# Mutating a nanobody against an acyl carrier protein

## The starting design

The starting design was a nanobody (VHH) modelled on helices of an acyl carrier protein, or possibly one domain of it, from a candidate division NC10 bacterium.

Target sequence: MQAMKEQYSPMADGGTSYETILKDIFARLEPHAKSGRELSESTDLNRDLNLDSLAVMELMFELEDRFNISVPMNLLPEVSTIGDLAKLVQRIEARRR

Starting nanobody: QVQLVESGGGSVQAGGSLRLSCAASGQTSSISVSGWFRQAPGKEREGVAALSWKSGRTYYADSVKGRFTVSLDNAKNTVYLQMNSLKPEDTALYYCAALLGSLFTSSAGDNSLYWGQGTQVTVSA

Predicted starting complex, target first:
């Protein structure tokens, strides 16, 4: 138990939690939620929200400013859902110096 | 509604430069993102570069990174694509696109994508 504590310094890492990033993305995408449909981490950006490529780029630009990151364009094909996007943002932010 | 008019295309030898312009008119205050796309004969249209009108951030395709620069002149509502060190592989019909509305500032906004008619770029060996 004591050794595990030294590997976990949640606030000392300076990273933003997955849940905080997810909530930020939900708030930004709420206007695009279809009537009667709740956003979730499984919500697909294109299929469920009908976001075209420039709309996704706008979202990426806003997240880059919010979290002070730069997302490599070649990683965007890995992103289909809101959850995928939140994980990508967290991963990139955690690796930032 | 916006109208997008591309210009500046033409023929150039490999290693040369061209600057494309995309002049926007109409509801230009509603533009959030502009992009440049290209399509060579027999190929699918591909994204080349994108620019945020709000933040000025840019994206580039790997194939053009370091050679192409996208920029915005807000006073003229014109987006430019400076293309340096051109290669024959850059030969294509180049399109400007703009997204009206913003995911973050309008719940009633229309996230409509608008396209120009395209301008031809031909790069000879």
């Amino acid at each position: 138990m004591q050794a595990m504590k030294e590997q976990y310094s949640p606030m000392a890492d300076g990273g933003t939690s997955y849940e905080t990033i997810l909530k930020d993305i939900f708030a930004r995408l709420e206007p695009h939620a279809k009537s009667g449909r709740e956003l979730s981490e499984s919500t697909d950006l294109n299929r469920d929200l009908n976001l075209d490529s420039l709309a996704v780029m706008e979202l990426m630009f806003e997240l880059e400013d919010r979290f002070n990151i730069s997302v490599p364009m070649n990683l965007l094909p890995e992103v289909s859902t809101i959850g995928d996007l939140a994980k990508l943002v967290q991963r990139i932010e955690a690796r930032r110096r | 509604q916006v109208q997008l008019v591309e210009s500046g295309g033409g023929s150039v030898q490999a290693g040369g430069s061209l600057r494309l312009s995309c002049a926007a008119s109409g509801q230009t205050s509603s533009i959030s993102v502009s992009g440049w796309f290209r399509q060579a004969p027999g190929k699918e249209r591909e994204g080349v570069a994108a620019l945020s009108w709000k933040s000025g951030r840019t994206y580039y395709a790997d194939s053009v990174k370091g050679r192409f620069t996208v920029s915005l002149d807000n006073a003229k509502n014109t987006v430019y694509l400076q293309m340096n060190s051109l290669k024959p592989e850059d030969t294509a019909l180049y399109y400007c696109a703009a997204l009206l509305g913003s995911l973050f500032t309008s719940s009633a906004g229309d996230n409509s994508l608008y396209w120009g008619q395209g301008t031809q770029v031909t790069v000879s060996a």

All structures and binding effects described here are computed predictions, and none was measured. Numbering runs sequentially along each chain, without an antibody scheme, and every mutation is in the nanobody.

The nanobody covered a hydrophobic patch bordered by acidic residues. Its Val33, Phe37, Leu99 and Leu113 gathered around target Leu54. In CDR2, Tyr59 lay against target Met57, Met60, Phe61 and Met73, while Lys54 and Arg57 formed salt bridges to target Glu62, Glu64 and Asp65. In CDR3, Ser102 and the Leu103 backbone hydrogen-bonded to target Glu58, and Phe104 rested on target Arg28, Leu59 and Glu62. This design served as the first lead.

## Ala97Tyr/Ser102Asn/Phe104Tyr/Ser107Met

This variant underperformed the starting design in silico. It could not be placed reliably on the target, so its new contacts were unknown. Ser102 had bonded to target Glu58, and Ala97 had only grazed target Leu54. Larger side chains may have crowded these CDR3 sites, but no single mutation could be blamed.

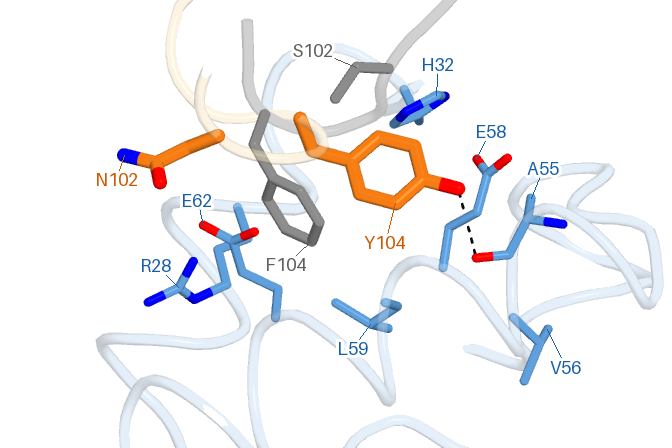
Phe104Tyr and Ser102Asn near target Arg28, Glu58, Leu59 and Glu62, with old side chains in gray, new ones in orange and target residues in blue. In every panel, a dashed line is a polar contact in that particular model; the description keeps to bonds found in a majority of the models.

## Ala50Tyr/Ser55His/Arg57Trp/Leu103Asn

Computed binding stayed about level with these mutations, although no dependable pose emerged. Tryptophan could not reproduce the salt bridges from Arg57 to target Glu64 and Asp65, and tyrosine added bulk where Ala50 had met target Met57. The contacts did not explain the even result, and the starting design was kept.

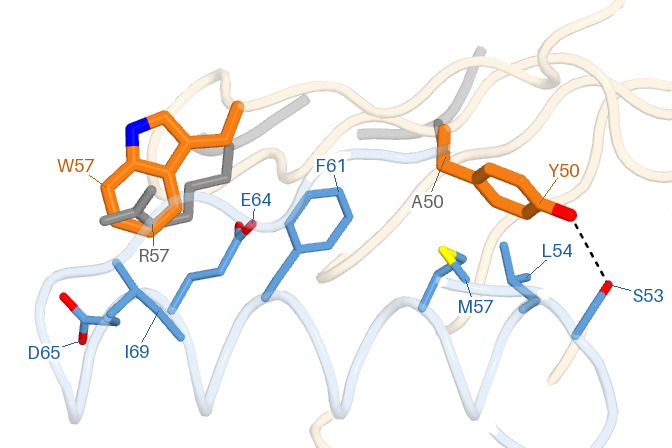
Arg57Trp and Ala50Tyr beside target Met57, Phe61, Glu64 and Asp65.

## Ser52Asn/Ser107Ala/Leu113Phe

The combination was computed to be unfavorable, and its placement was uncertain. Ser52 had rested on target Phe61 and Leu113 on target Leu54, whereas Ser107 had no lasting contact. Enlarging the two contacting side chains may have spoiled their fit.

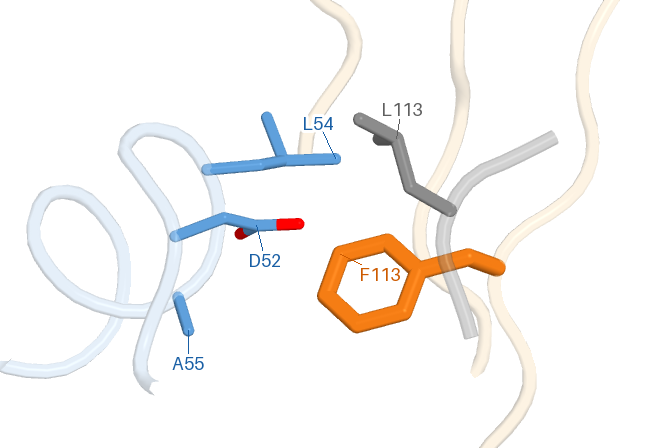
Leu113Phe near target Asp52, Leu54 and Ala55.

## Leu99Phe

With Leu99Phe alone, computed binding went down and the pose became unreliable. Leu99 had nestled against target Leu54 and Ala55. Since both side chains are hydrophobic, shape was the likely problem: a broad, rigid ring may not fit where a branched leucine did.

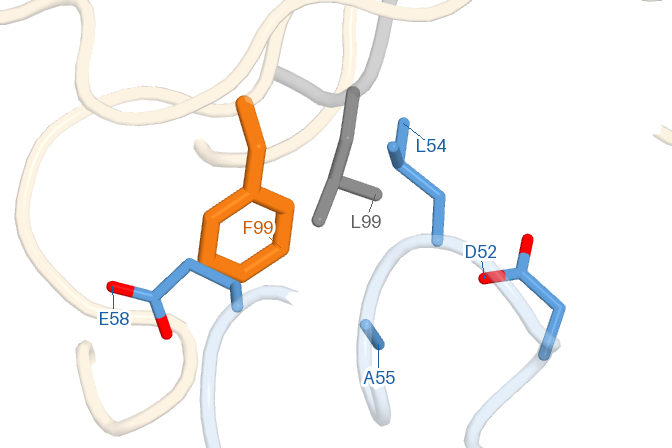
Leu99Phe beside target Leu54, Ala55 and Glu58.

## Ser107Pro/Asn111Arg/Leu113Gln

This variant performed much like the starting design in silico and was not carried forward. Asn111 had hydrogen-bonded to target His32, while Arg111 merely brushed target His32, Leu51 and Ala55. Gln113 still lay against target Leu54, and position 107 stayed clear of the target. The Asn111 bond thus appeared dispensable, and position 113 seemed able to accept a polar residue.

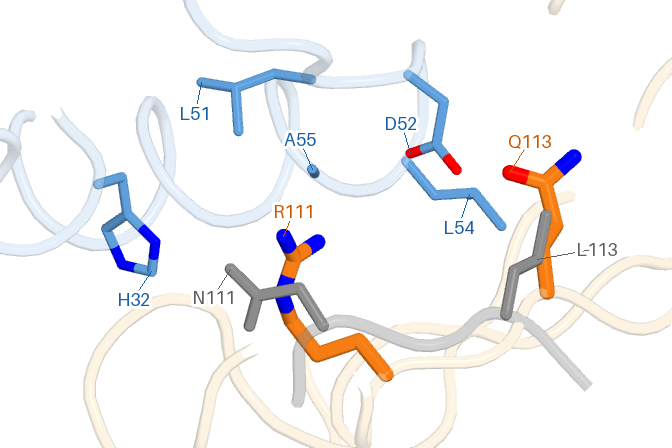
Asn111Arg and Leu113Gln near target His32, Leu51, Leu54 and Ala55.

## Leu113Ser

Leu113Ser outperformed the starting design in silico and became the current lead. The leucine had pressed against target Leu54, whereas the serine hydrogen-bonded to Asp52 in the adjoining target loop. A short hydroxyl side chain suits a nearby carboxylate, and other nanobody residues still covered target Leu54, which probably made the trade worthwhile.

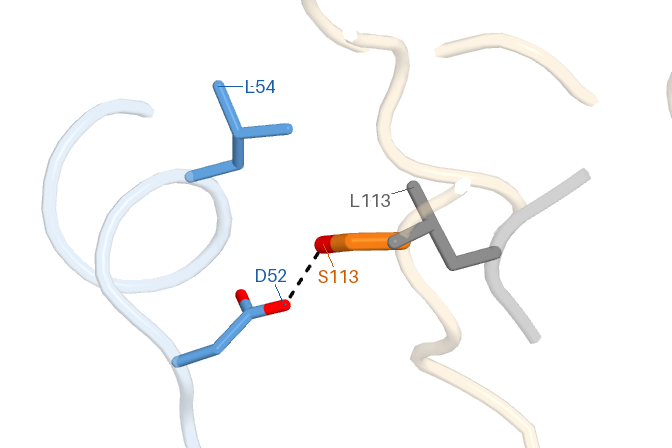
Leu113Ser beside target Asp52 and Leu54.

## Gly35Ile/Leu99Phe/Gly101Arg/Ser102Glu

Computed binding fell sharply for this variant, which had no trustworthy pose. It repeated Leu99Phe, already unfavorable alone, and replaced glycines that had skimmed target Leu54 and Glu58 with bulky residues. It also put a carboxylate where Ser102 had bonded to target Glu58, so charge repulsion may have added to crowding.

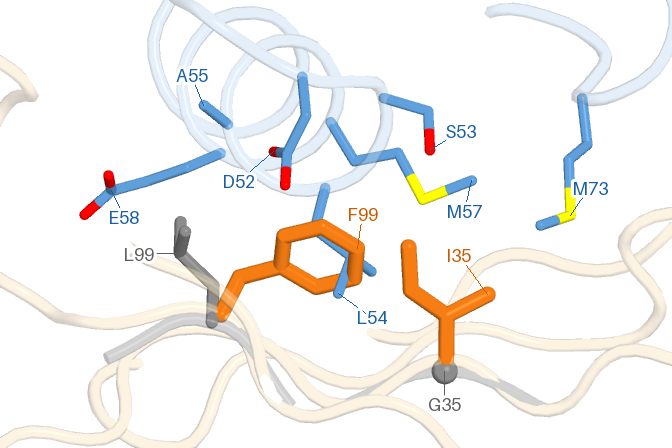
Leu99Phe and Gly35Ile, laid onto the earlier design's pose, near target Leu54, Met57 and Glu58.

## Gly101Glu/Phe104Asp/Asn111Gln/Ser113Asp

These mutations were computed to be strongly unfavorable, and the nanobody could not be positioned with confidence. In the current lead, Gly101 sat near target Glu58, Phe104 lay on target Arg28 and Glu62, and Ser113 bonded to target Asp52. Each of those positions now brought a negative charge toward an acidic neighbor, making repulsion a plausible cause.

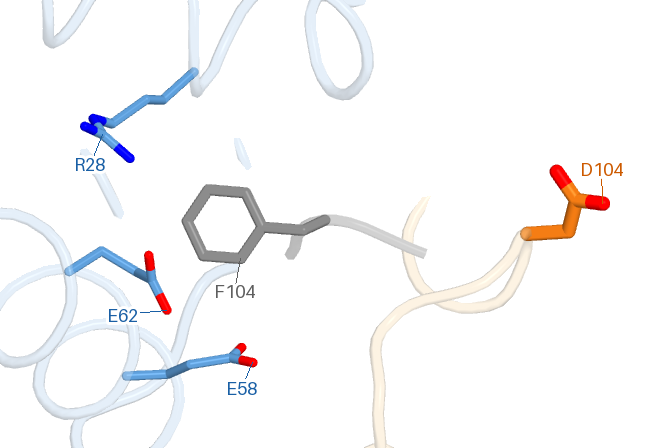
Phe104Asp, laid onto the earlier design's pose, among target Arg28, Glu58 and Glu62.

## Leu103Ala

Leu103Ala left computed binding essentially unchanged. Alanine gave up the leucine's packing against target His32, Ala55, Glu58 and Leu59 but kept the backbone hydrogen bonds to His32 and Glu58. Nanobody Ala108 also settled against target His32. Position 103 therefore seemed to work mainly through its backbone. The current lead stayed as it was.

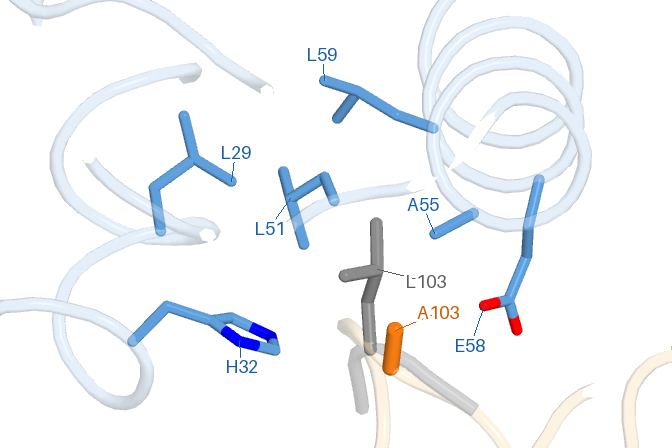
Leu103Ala near target His32, Ala55, Glu58 and Leu59.

## Tyr59Met/Leu103Ala/Gly109Lys

This variant outperformed the current lead by a wide margin in silico, and all three mutations were carried forward. Met59 lost the tyrosine's hydrogen bond to target Glu64 and its contact with target Met57, but remained against target Met60, Phe61, Met73 and Leu76. Nearby, nanobody Ala50 gained packing on target Phe61 and Met73, and nanobody Tyr60 formed a backbone-to-backbone hydrogen bond with Met73.

A slimmer, flexible methionine may have let CDR2 settle closer to this hydrophobic patch. Leu103Ala had been neutral alone, and Lys109 made no stable contact, which pointed toward Met59. It was not isolated, however, and the added positive charge could also have helped against an acidic target.

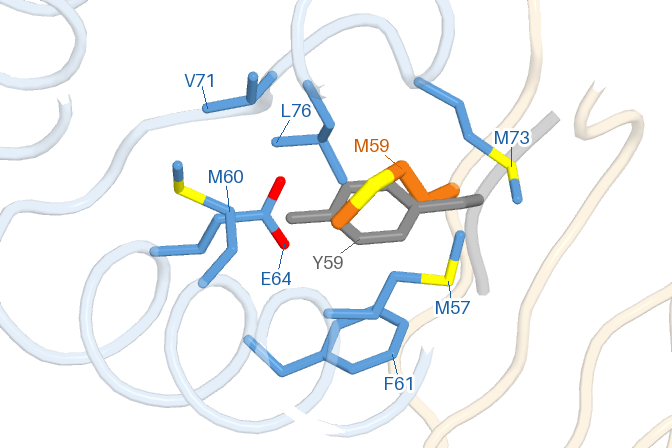
Tyr59Met among target Met60, Phe61, Glu64, Met73 and Leu76.

## Thr58Ile/Phe104Val/Ser106Arg/Ser113Gly

Computed binding went down with this set. Phe104 had spanned target Arg28, Glu58, Leu59 and Glu62, but the smaller valine packed only on target Pro31. Arg106 left Pro31 for a salt bridge with target Glu58, which also exchanged its bond to nanobody Ser102 for one to nanobody Ser32. Gly113 reached target Asp52 through its backbone, and position 58 remained peripheral. The new polar contacts apparently did not make up for the rearrangement of CDR3.

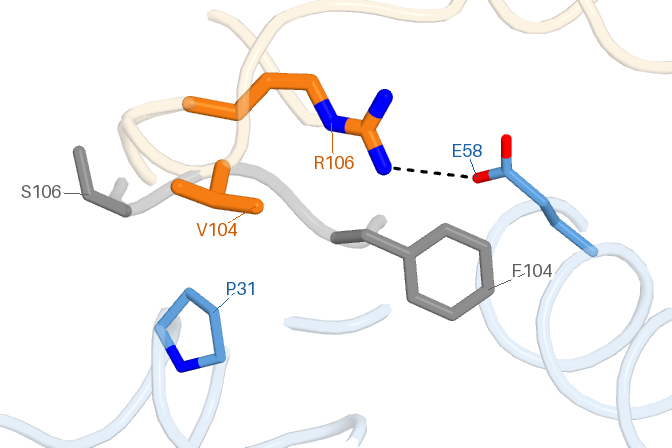
Phe104Val and Ser106Arg near target Pro31 and Glu58, with the old binder laid onto the new pose.

## Ser107Gly

Ser107Gly was computed to be roughly neutral and was not kept. Neither residue held a contact with the target. Elsewhere, nanobody Ala97 gained packing on target Leu54, while Met59 slipped off target Leu76 and Ser106 off target Pro31, with little net effect.

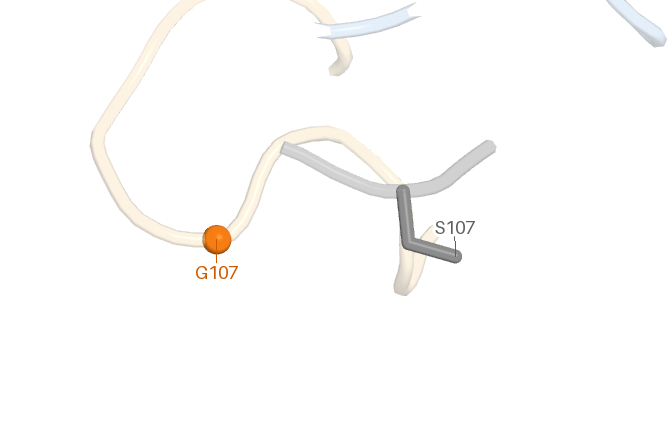
Ser107Gly, with the old binder laid onto the new pose and no target residue close enough to draw.

## Ser52Trp/Gly101Lys/Thr105Ser/Ser106Met

This variant underperformed the current lead in silico. Trp52 extended beyond target Phe61 to Glu62 and Asp65, and Lys101 formed a salt bridge with target Glu58. However, positions 105 and 106 lost their hold on target His32 and Pro31. The Lys54 salt bridge to target Glu62 disappeared, and nanobody Ser32 again replaced Ser102 at target Glu58. The larger side chains may have displaced partners that were already well placed.

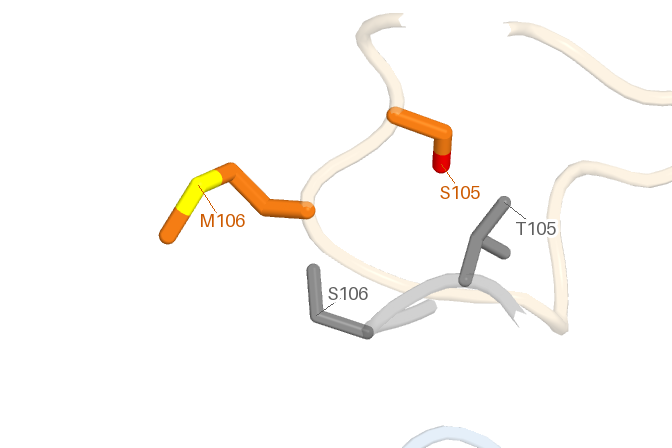
Ser106Met and Thr105Ser, with the old binder laid onto the new pose and no target residue within drawing range.

## Met59Tyr/Lys109Asn/Ser113Gln

Computed binding dropped steeply, and no credible pose was found. The mutations removed Met59 from the patch around target Phe61 and Met73, took away the Lys109 charge, and replaced the serine bonded to target Asp52. The result was consistent with those residues mattering, but did not separate their contributions.

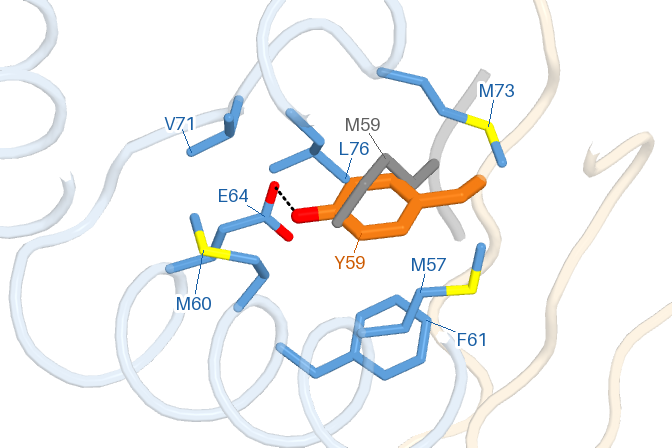
Met59Tyr beside target Met60, Phe61, Glu64 and Met73.

## Arg57His/Ser102His/Ala108Ile

These mutations proved unfavorable in the computation. Arg57 had formed salt bridges with target Glu64 and Asp65 and a hydrogen bond to the target Ile69 backbone. The shorter, mostly uncharged histidine kept only the packing on target Phe61. His102 preserved the bond to target Glu58, Ile108 had no persistent contact, and Phe104 left target Arg28. Losing the arginine network was a likely cost here, although the earlier variant containing Arg57Trp had come out level.

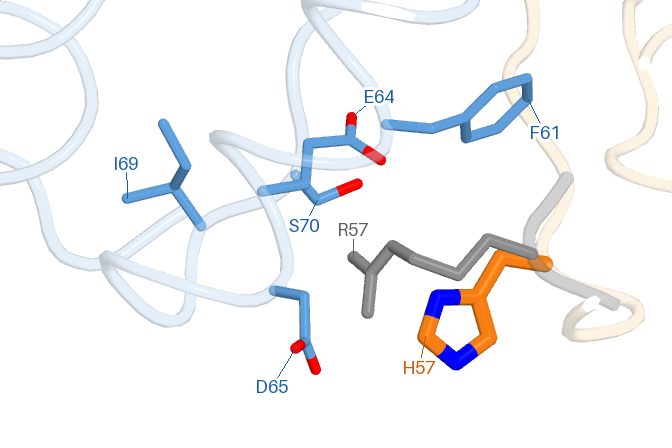
Arg57His near target Phe61, Glu64, Asp65 and Ile69.

## Leu51Tyr/Phe104Ile/Thr105Ser/Ala108Phe

Computed binding went up, and this variant became the current lead. Ala108 had only grazed target Asn50, whereas Phe108 packed against target His32. Ile104 let go of target Arg28 but stayed on Glu58, Leu59 and Glu62. Ser105 lacked the threonine's backbone bond to target His32, and Tyr51, like the leucine before it, hardly reached target Phe61. Nanobody Ala97 gained contact with target Leu54, while contacts with target Leu76 and Pro31 weakened. An aromatic ring against histidine was a plausible source of the gain, though no mutation was tested alone.

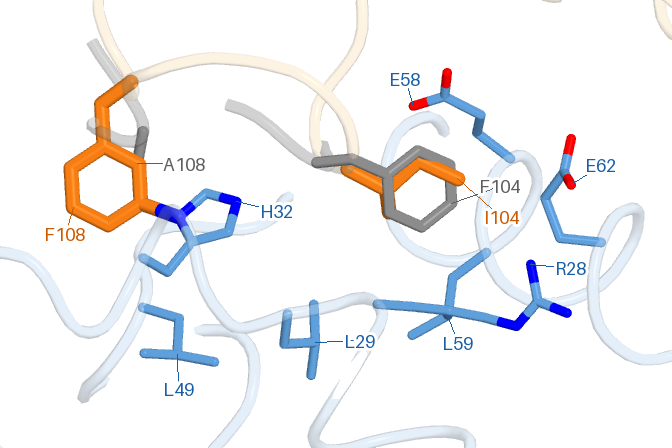
Phe104Ile and Ala108Phe near target Arg28, His32, Glu58, Leu59 and Glu62.

## Tyr51Leu/Ser55Thr/Met59Tyr/Ile104Ser

This variant heavily underperformed the current lead in silico and lacked a reliable pose. Positions 51 and 55 had been marginal contacts. Met59, by contrast, had lain on target Met60, Phe61 and Met73, and Ile104 on target Leu59 and the flanking glutamates. Restoring tyrosine again coincided with a large loss, but a small polar serine at 104 could also have contributed.

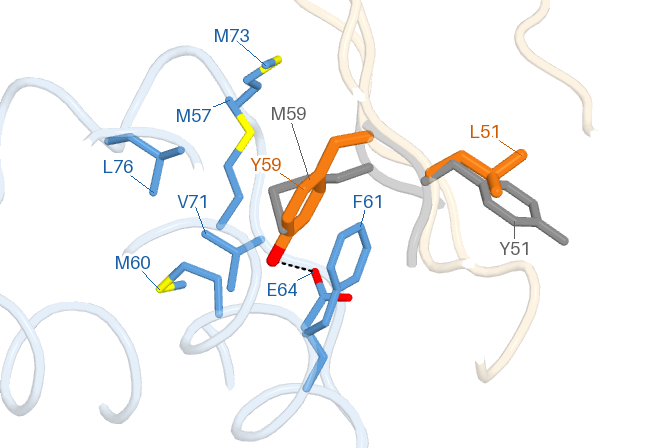
Met59Tyr and Tyr51Leu near target Met57, Met60, Phe61 and Met73.

## Ala50Pro/Ser52Tyr/Gly101Thr/Ile104Tyr

The computed effect of this set was strongly unfavorable, with the binding mode left unresolved. Ala50 and Ser52 had fitted against target Phe61, where proline might distort the nanobody strand and tyrosine might crowd the surface. Thr101 added bulk near target Glu58, and Tyr104 replaced the isoleucine on target Leu59. Their separate effects remained unknown.

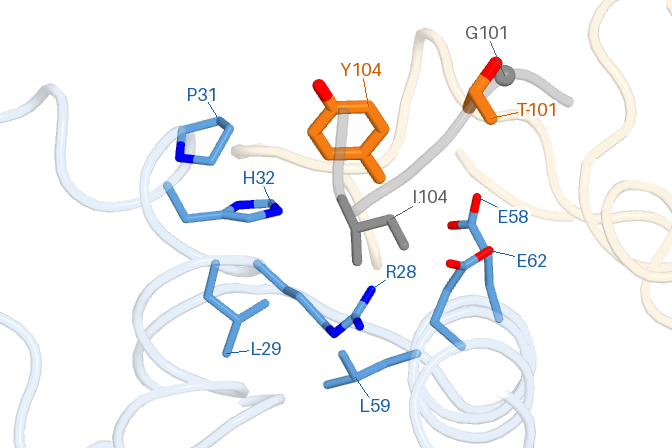
Ile104Tyr and Gly101Thr, laid onto the earlier design's pose, near target His32, Glu58, Leu59 and Glu62.

## The final design

The best design overall carried Leu51Tyr/Tyr59Met/Leu103Ala/Phe104Ile/Thr105Ser/Ala108Phe/Gly109Lys/Leu113Ser. It far outperformed the starting design in silico, and its interface was predicted with confidence.

Final nanobody: QVQLVESGGGSVQAGGSLRLSCAASGQTSSISVSGWFRQAPGKEREGVAAYSWKSGRTMYADSVKGRFTVSLDNAKNTVYLQMNSLKPEDTALYYCAALLGSAISSSFKDNSSYWGQGTQVTVSA

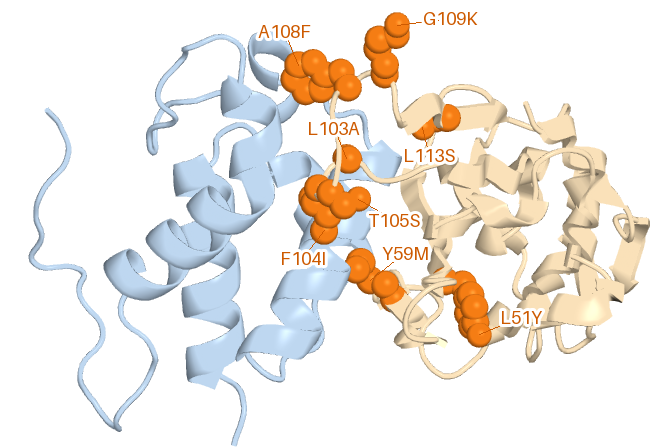
The whole final complex, with the target in pale blue, the nanobody in pale orange and side chains that differ from the start as orange spheres.

## What the predictions favor for this target

The predictions favored close, moderately sized packing on the hydrophobic patch. That meant nanobody Met59, Ala50 and Ser52 over the surface formed by target Met60, Phe61 and Met73, and nanobody Phe37, Ala97 and Leu99 around target Leu54. Framework residues extended the interface, with Tyr60 bonding to target Met73 and Asp62 to target Asn74.

Along the acidic border, the favored designs kept Lys54 for target Glu62 and Arg57 for target Glu64 and Asp65. Small hydroxyl side chains served target Glu58 and Asp52 from positions 102 and 113. Position 103 needed little beyond its backbone, while a sizeable hydrophobic residue at 104 covered target Leu59 and Phe108 met target His32.

The clearest substitution to avoid was phenylalanine at 99. Evidence from combined mutations also argued against acidic CDR3 residues facing target carboxylates, bulk at 52 or 101, small or polar residues at 104, and a return to tyrosine at 59. New salt bridges to target Glu58 did not raise computed binding in variants that also lost the established contacts around it.